User: The target is an archaeal BFD-like [2Fe-2S]-binding domain-containing protein: MTSTVKVNMRVCDKKCRITATHKENGDLIEIVSDCSKLQKMGEDLKEVSSDDIMDVYHSRIMSPEVRGNVCFECLAVPAVFNAAWLEEGMISKNLARKSGSNSVEFDEL

The starting nanobody, numbered sequentially along its chain, is: EVQLVESGGRLVRTGGSLRLSCAASGFTSDIKIMGWFRQAPGKEREVVAAITVPNGLTWHADSVKGRFTISRDNAKNTVYLQMNSLKPEDTAVYYCAAGRTGNIRSSSVDYWGQGTQVTVSS

Backbone model:
């Protein structure tokens, strides 16, 4: 089984789809994007372990090797956590459906 | 409401082993993560280990990795902490904890047990 999240970065007009598939003690990760930086990240992040998704300070998701040149403000990096958490049931499917999305909204400009 | 009851804390020698148990009862269907925290005298409560309820993913703090193992009984609403190679610095009250999201930091815990004392002597 799999869980998929979508990222729509309106400022740079790039999109990303992240799919997490459960495996023993972690997830397989697929990143599909029209952003070359996220494509590169996807080549370097084919799987994540429980440590990667439950321990932010030792997570390869946050490492220079995996993030590379991905922009600091890009929502795709936290979206990897969201996809894996959804697949592992750490965010319930019912809660995800009810919520629809998480967002950062420009406000009071 | 959910009730968490810990058991198994006692005095053990340095290098010894001990297994803690935590039984969960009540309306447990929304629990997504369970874990163990500990609090030594004069210190803040800290997370030791966690296990996700749906798929059984585990996490252990660096200070206990390789020595402690969290596990869960599929047929019982019971979580265990197997503690090996115990050190005096492991002396603490150990608390079972549960959360309705996968986030198990102290501020995100929804339910706490009463605690069980573990004392490791020289």
């Amino acid at each position: 089984m799999t869980s998929t999240v979508k990222v729509n970065m309106r400022v740079c007009d790039k999109k990303c789809r992240i799919t997490a598939t459960h495996k023993e003690n972690g997830d397989l990760i697929e990143i599909v994007s029209d952003c070359s930086k996220l494509q590169k990240m996807g080549e370097d992040l084919k799987e994540v372990s429980s440590d990667d998704i439950m321990d932010v300070y030792h997570s390869r998701i946050m490492s220079p090797e995996v993030r590379g040149n991905v922009c600091f403000e890009c929502l795709a990096v936290p979206a990897v956590f969201n996809a894996a958490w959804l697949e592992e049931g750490m965010i319930s499917k019912n809660l995800a459906r009810k919520s629809g999305s998480n967002s950062v909204e420009f406000d009071e400009l | 409401e959910v009730q968490l009851v810990e058991s198994g804390g006692r005095l053990v020698r340095t290098g010894g082993s001990l297994r803690l148990s935590c039984a969960a009862s009540g309306f447990t269907s929304d629990i997504k993560i369970m874990g163990w925290f500990r609090q030594a005298p004069g210190k803040e409560r800290e997370v030791v280990a966690a296990i996700t309820v749906p798929n059984g993913l585990t996490w252990h703090a660096d200070s206990v990795k390789g020595r402690f193992t969290i596990s869960r009984d599929n047929a019982k609403n019971t979580v265990y902490l197997q503690m090996n190679s115990l050190k005096p610095e492991d002396t603490a009250v150990y608390y079972c904890a549960a959360g309705r999201t996968g986030n198990i930091r102290s501020s995100s815990v929804d339910y706490w047990g009463q605690g069980t004392q573990v004392t490791v002597s020289s």

Every effect on binding discussed here, like every structure, is computed rather than measured.

What does the first round, T52D in the nanobody's CDR2, do?

Reply: It is predicted to diminish binding. T52 rests against the target's M54 and M90, and with aspartate no reliable pose emerges. A charge probably sits poorly between two methionines. The starting design remains the baseline.

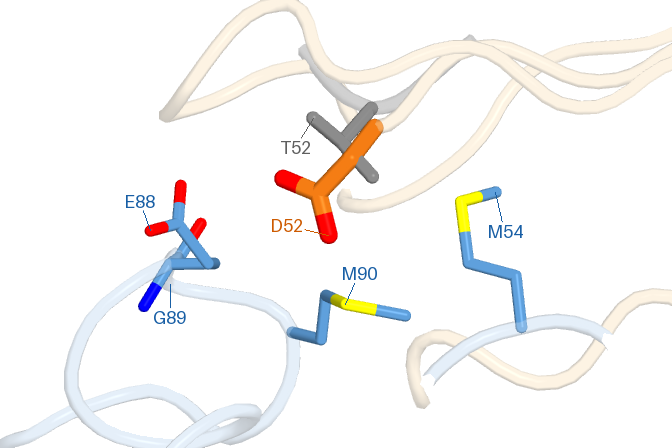
T52D is overlaid on the earlier pose near target M54 and M90, with the old side chain gray, the new one orange and target residues blue. Dashes in these pictures mark polar contacts in a single prediction; the text follows the consensus of the predictions, so the two can differ.

User: What about A50G/L57D, also in CDR2?

Reply: This pair is predicted to diminish binding too, and is dropped. A50 grazes target M54, while L57 lies against target N25, S50 and E88. The variant cannot be placed confidently. Aspartate may repel E88, though the swaps are not separated.

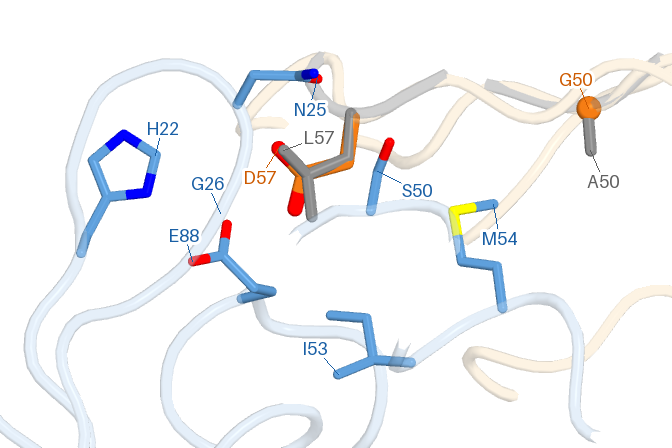
A50G/L57D is overlaid on the earlier pose near target N25, S50, M54 and E88.

User: And L57N with the CDR3 swap N103Y?

Reply: L57N/N103Y is predicted to diminish binding, so the baseline stays. It replaces both the leucine and N103, which touches target W85, and leaves the pose uncertain. Lost hydrophobic packing or added bulk could be responsible.

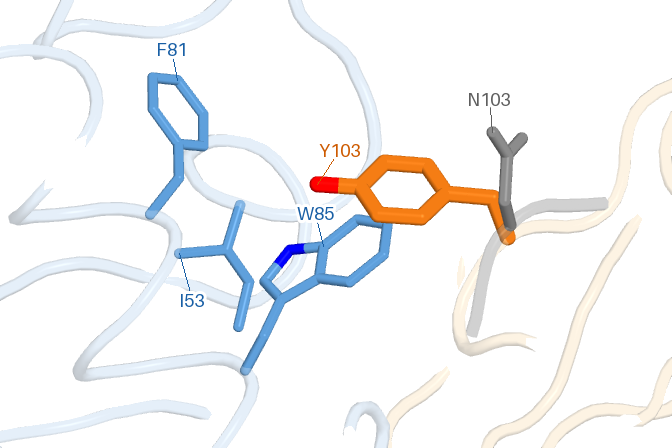
N103Y is overlaid on the earlier pose near target I53, F81 and W85.

User: How does L57M fare alone?

Reply: It is predicted to boost binding and becomes the baseline. Methionine keeps leucine's partners and adds target G26, I53 and M54, apparently filling this site better. Nearby, the nanobody's T58 gains a backbone hydrogen bond to target N25, and its W59 switches its hydrogen bond from target D55 to D51. Contacts with target H22 and W85 are lost.

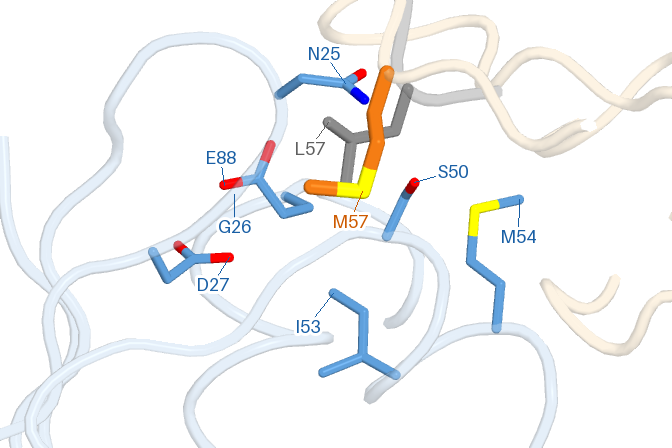
L57M is shown among target N25, G26, S50, I53, M54 and E88.

User: What happens with K32Y/P54V/N55G, across CDR1 and CDR2?

Reply: Binding is predicted to diminish sharply, and none is kept. In the baseline, K32 brushes target G89, M90 and S92, P54 meets target G89, and N55 hydrogen-bonds to target E88 and the E87 backbone. The variant has no dependable pose. Glycine cannot supply side-chain bonds, which may contribute.

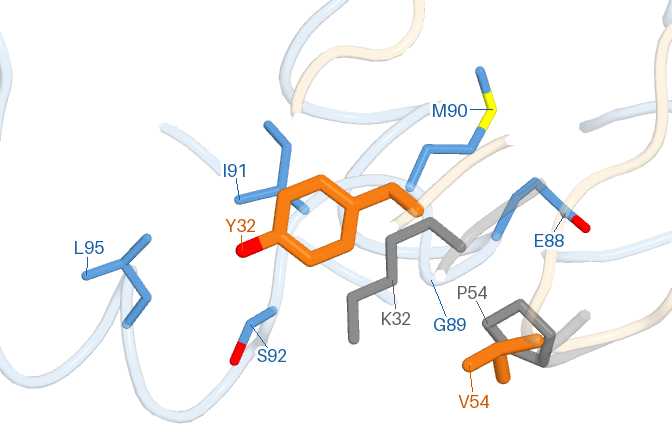
K32Y and P54V are shown near target G89, M90 and S92.

User: And N55T/R105Y, in CDR2 and CDR3?

Reply: Together they are predicted to boost binding, and both carry forward. T55 keeps the hydrogen bond to target E88, though not to E87. Y105 trades arginine's salt bridge with target D55 for a hydrogen bond, lies against D55 and Y57, and bonds to the target backbone at V56 and Y57. The ring may fit this loop better.

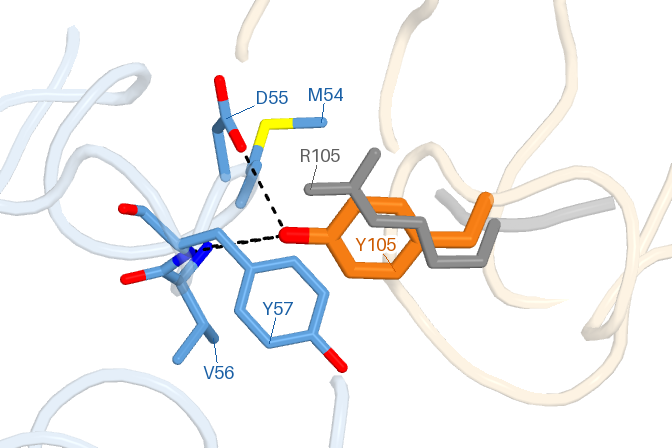
R105Y is shown beside target D55, V56 and Y57.

User: What does N103S/I104Y do in CDR3?

Reply: It is predicted to diminish binding greatly, leaving the baseline unchanged. N103 only skims target M54, whereas I104 nestles against M54 and D55. No convincing pose remains, perhaps because tyrosine is too large for isoleucine's place.

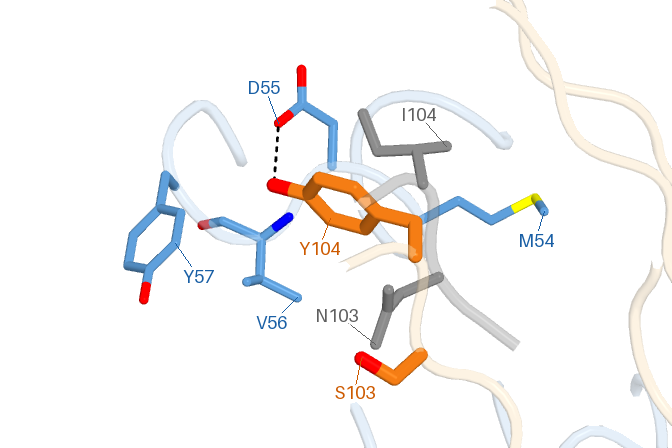
N103S/I104Y is shown near target M54, D55, V56 and Y57.

User: How about K32L/P54D?

Reply: This round is predicted to boost binding and sets a new baseline. K32 lies against target M90, while leucine also reaches I91 and S92. D54 retains proline's contact with target G89 and adds a salt bridge to K93. The nanobody's G102 also regains a backbone hydrogen bond with target M90. Hydrophobic packing and charge pairing could both help.

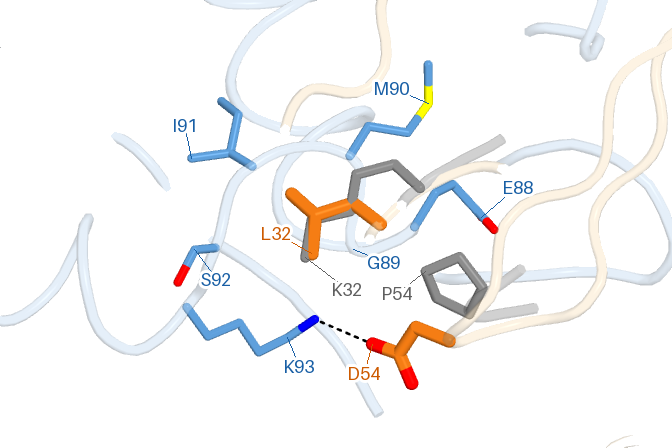
K32L/P54D is shown with target G89, M90, I91, S92 and K93.

User: What follows from D54P/T55V?

Reply: The pair is predicted to diminish binding strongly and is discarded. Proline gives up the salt bridge to target K93. Valine, shaped like threonine but lacking its hydroxyl, loses the hydrogen bond to target E88 and the contact with H22. The nanobody's G102 backbone bond goes too, suggesting these polar links matter collectively.

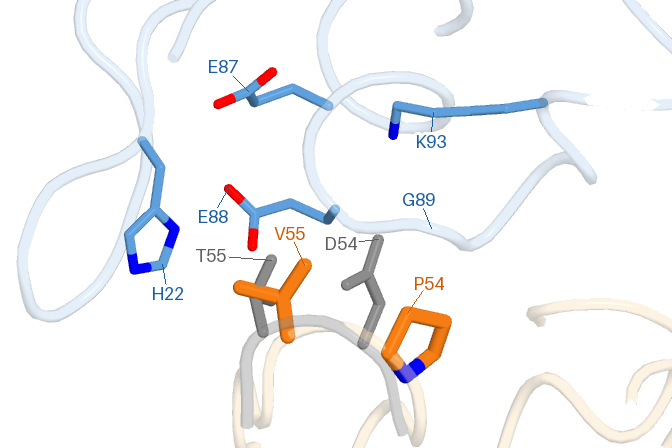
D54P/T55V is shown near target H22, E88, G89 and K93.

User: And G102S/Y105D?

Reply: These swaps are predicted to diminish binding, so neither stays. S102 touches target M90 but lacks glycine's backbone bond to it. D105 makes no lasting contact where tyrosine covers target V56 and Y57, possibly because target D55 repels it.

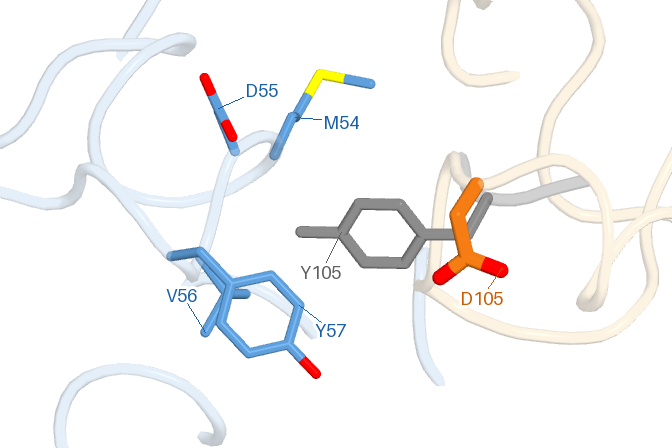
Y105D is shown beside target D55, V56 and Y57.

User: What is the result for T52F/N103Y?

Reply: Binding is predicted to diminish severely, and the baseline holds. T52 sits against target M90 and N103 grazes target W85, but the variant finds no reliable pose. Two large rings may crowd the interface, though neither is isolated here.

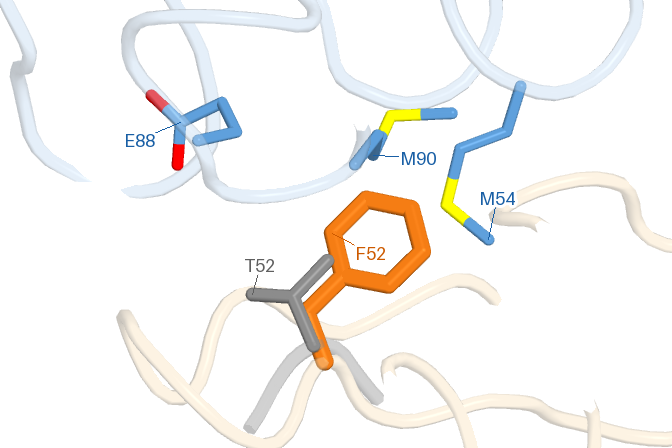
T52F is shown near target M54, E88 and M90.

User: How does L32F/T58V do?

Reply: It is predicted to diminish binding and is set aside. F32 keeps target M90 and S92 but exchanges I91 for G89, while V58 preserves the backbone bonds to target N25 and S50. These modest changes do not clearly explain the result.

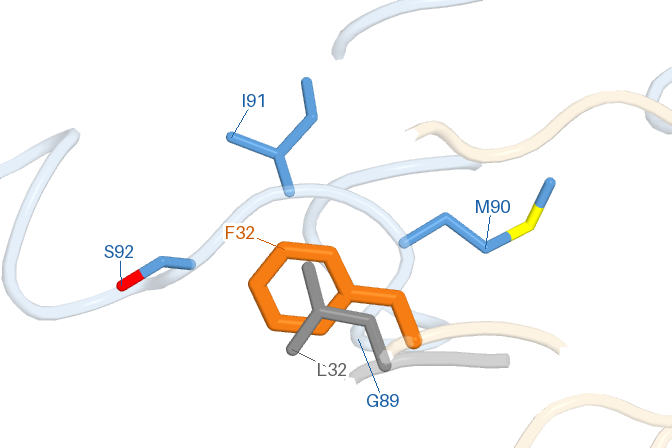
L32F is shown with target G89, M90, I91 and S92.

User: And M57L/T58F in CDR2?

Reply: This combination is predicted to boost binding and becomes the baseline. Leucine now touches the same target residues as methionine, including I53 and M54. F58 keeps the backbone bonds and adds packing against target N25. That may be the gain, although the swaps arrive together.

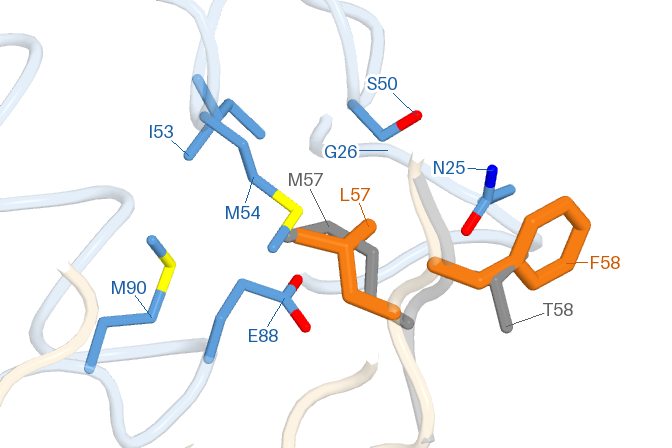
M57L/T58F is shown among target N25, S50, I53, M54 and E88.

User: What about F58H?

Reply: Predicted binding is essentially unchanged, so F58 stays. Histidine retains the backbone bonds and the packing on target N25, and adds a hydrogen bond to it. That bond may merely replace one made with water.

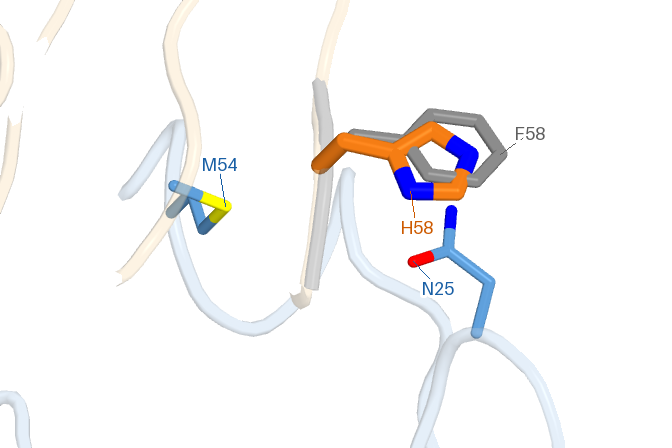
F58H is shown near target N25 and M54.

User: And F58Q/Y105V?

Reply: Binding is predicted to stay about level, and the baseline stands. Q58 loses its contacts with target N25. V105 leaves target V56 and Y57 to lie against M54 and D55. New hydrogen bonds from the nanobody's S106 to the target backbone at M54 and V56 may compensate.

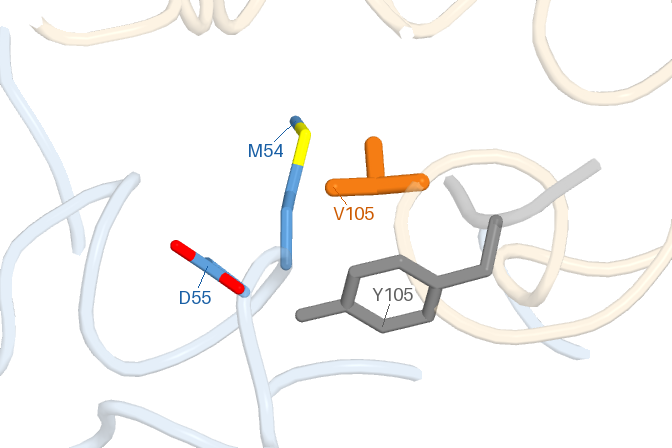
Y105V is shown near target M54 and D55, with the old nanobody overlaid on the new pose.

User: What does T101S/N103S/Y105F do in CDR3?

Reply: The trio is predicted to boost binding and is kept. Positions 101 and 103 still only brush target M90 and W85, respectively. F105 gives up tyrosine's hydrogen bonds and rests against target V56 and Y57. The hydroxyl seems dispensable, but the contacts do not show which swap helps.

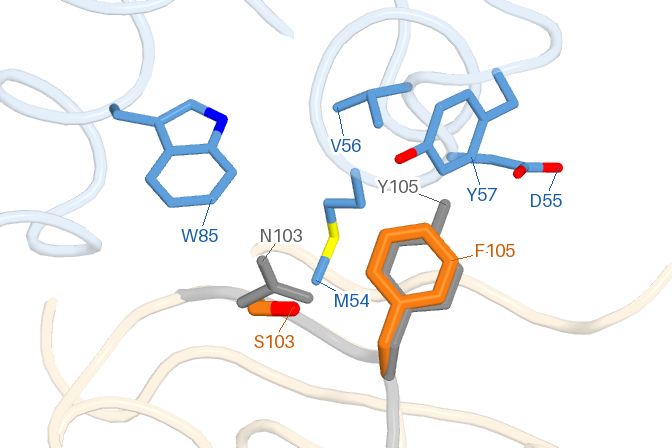
Y105F and N103S are shown near target D55, V56, Y57 and W85.

User: Which design is best overall?

Reply: The one carrying K32L/P54D/N55T/T58F/T101S/N103S/R105F, which together are predicted to boost binding greatly over the start, with a confidently modelled interface.

Its sequence is: EVQLVESGGRLVRTGGSLRLSCAASGFTSDILIMGWFRQAPGKEREVVAAITVDTGLFWHADSVKGRFTISRDNAKNTVYLQMNSLKPEDTAVYYCAAGRSGSIFSSSVDYWGQGTQVTVSS

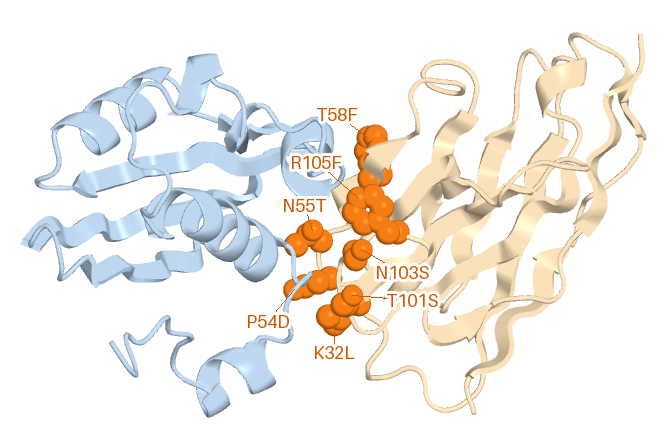
The final complex shows the target in pale blue and the nanobody in pale orange, with side chains that differ from the start as orange spheres.

User: What does this target want from a binder?

Reply: The predictions favor hydrophobic packing around target M54 and M90, edged with polar links. CDR2 carries much of the interface: a small T52 against target M90, an acidic D54 for target K93, a hydrogen-bonding T55 for target E88, and leucine or methionine at 57. Position 58 bonds through its backbone and accepts phenylalanine or histidine against target N25. The nanobody's W59 covers target M54 and, with framework K65, engages target D51.

Elsewhere they favor L32 against target M90 and I91, G102 for its backbone bond to target M90, I104 against target M54, and an uncharged residue at 105, such as phenylalanine against target V56 and Y57.

They disfavor aspartate at 52. Judging only from combined swaps, they also disfavor large rings at 32, 52, 103 or 104, short polar residues at 57, aspartate at 105, and a residue at 55 with no hydrogen-bonding side chain.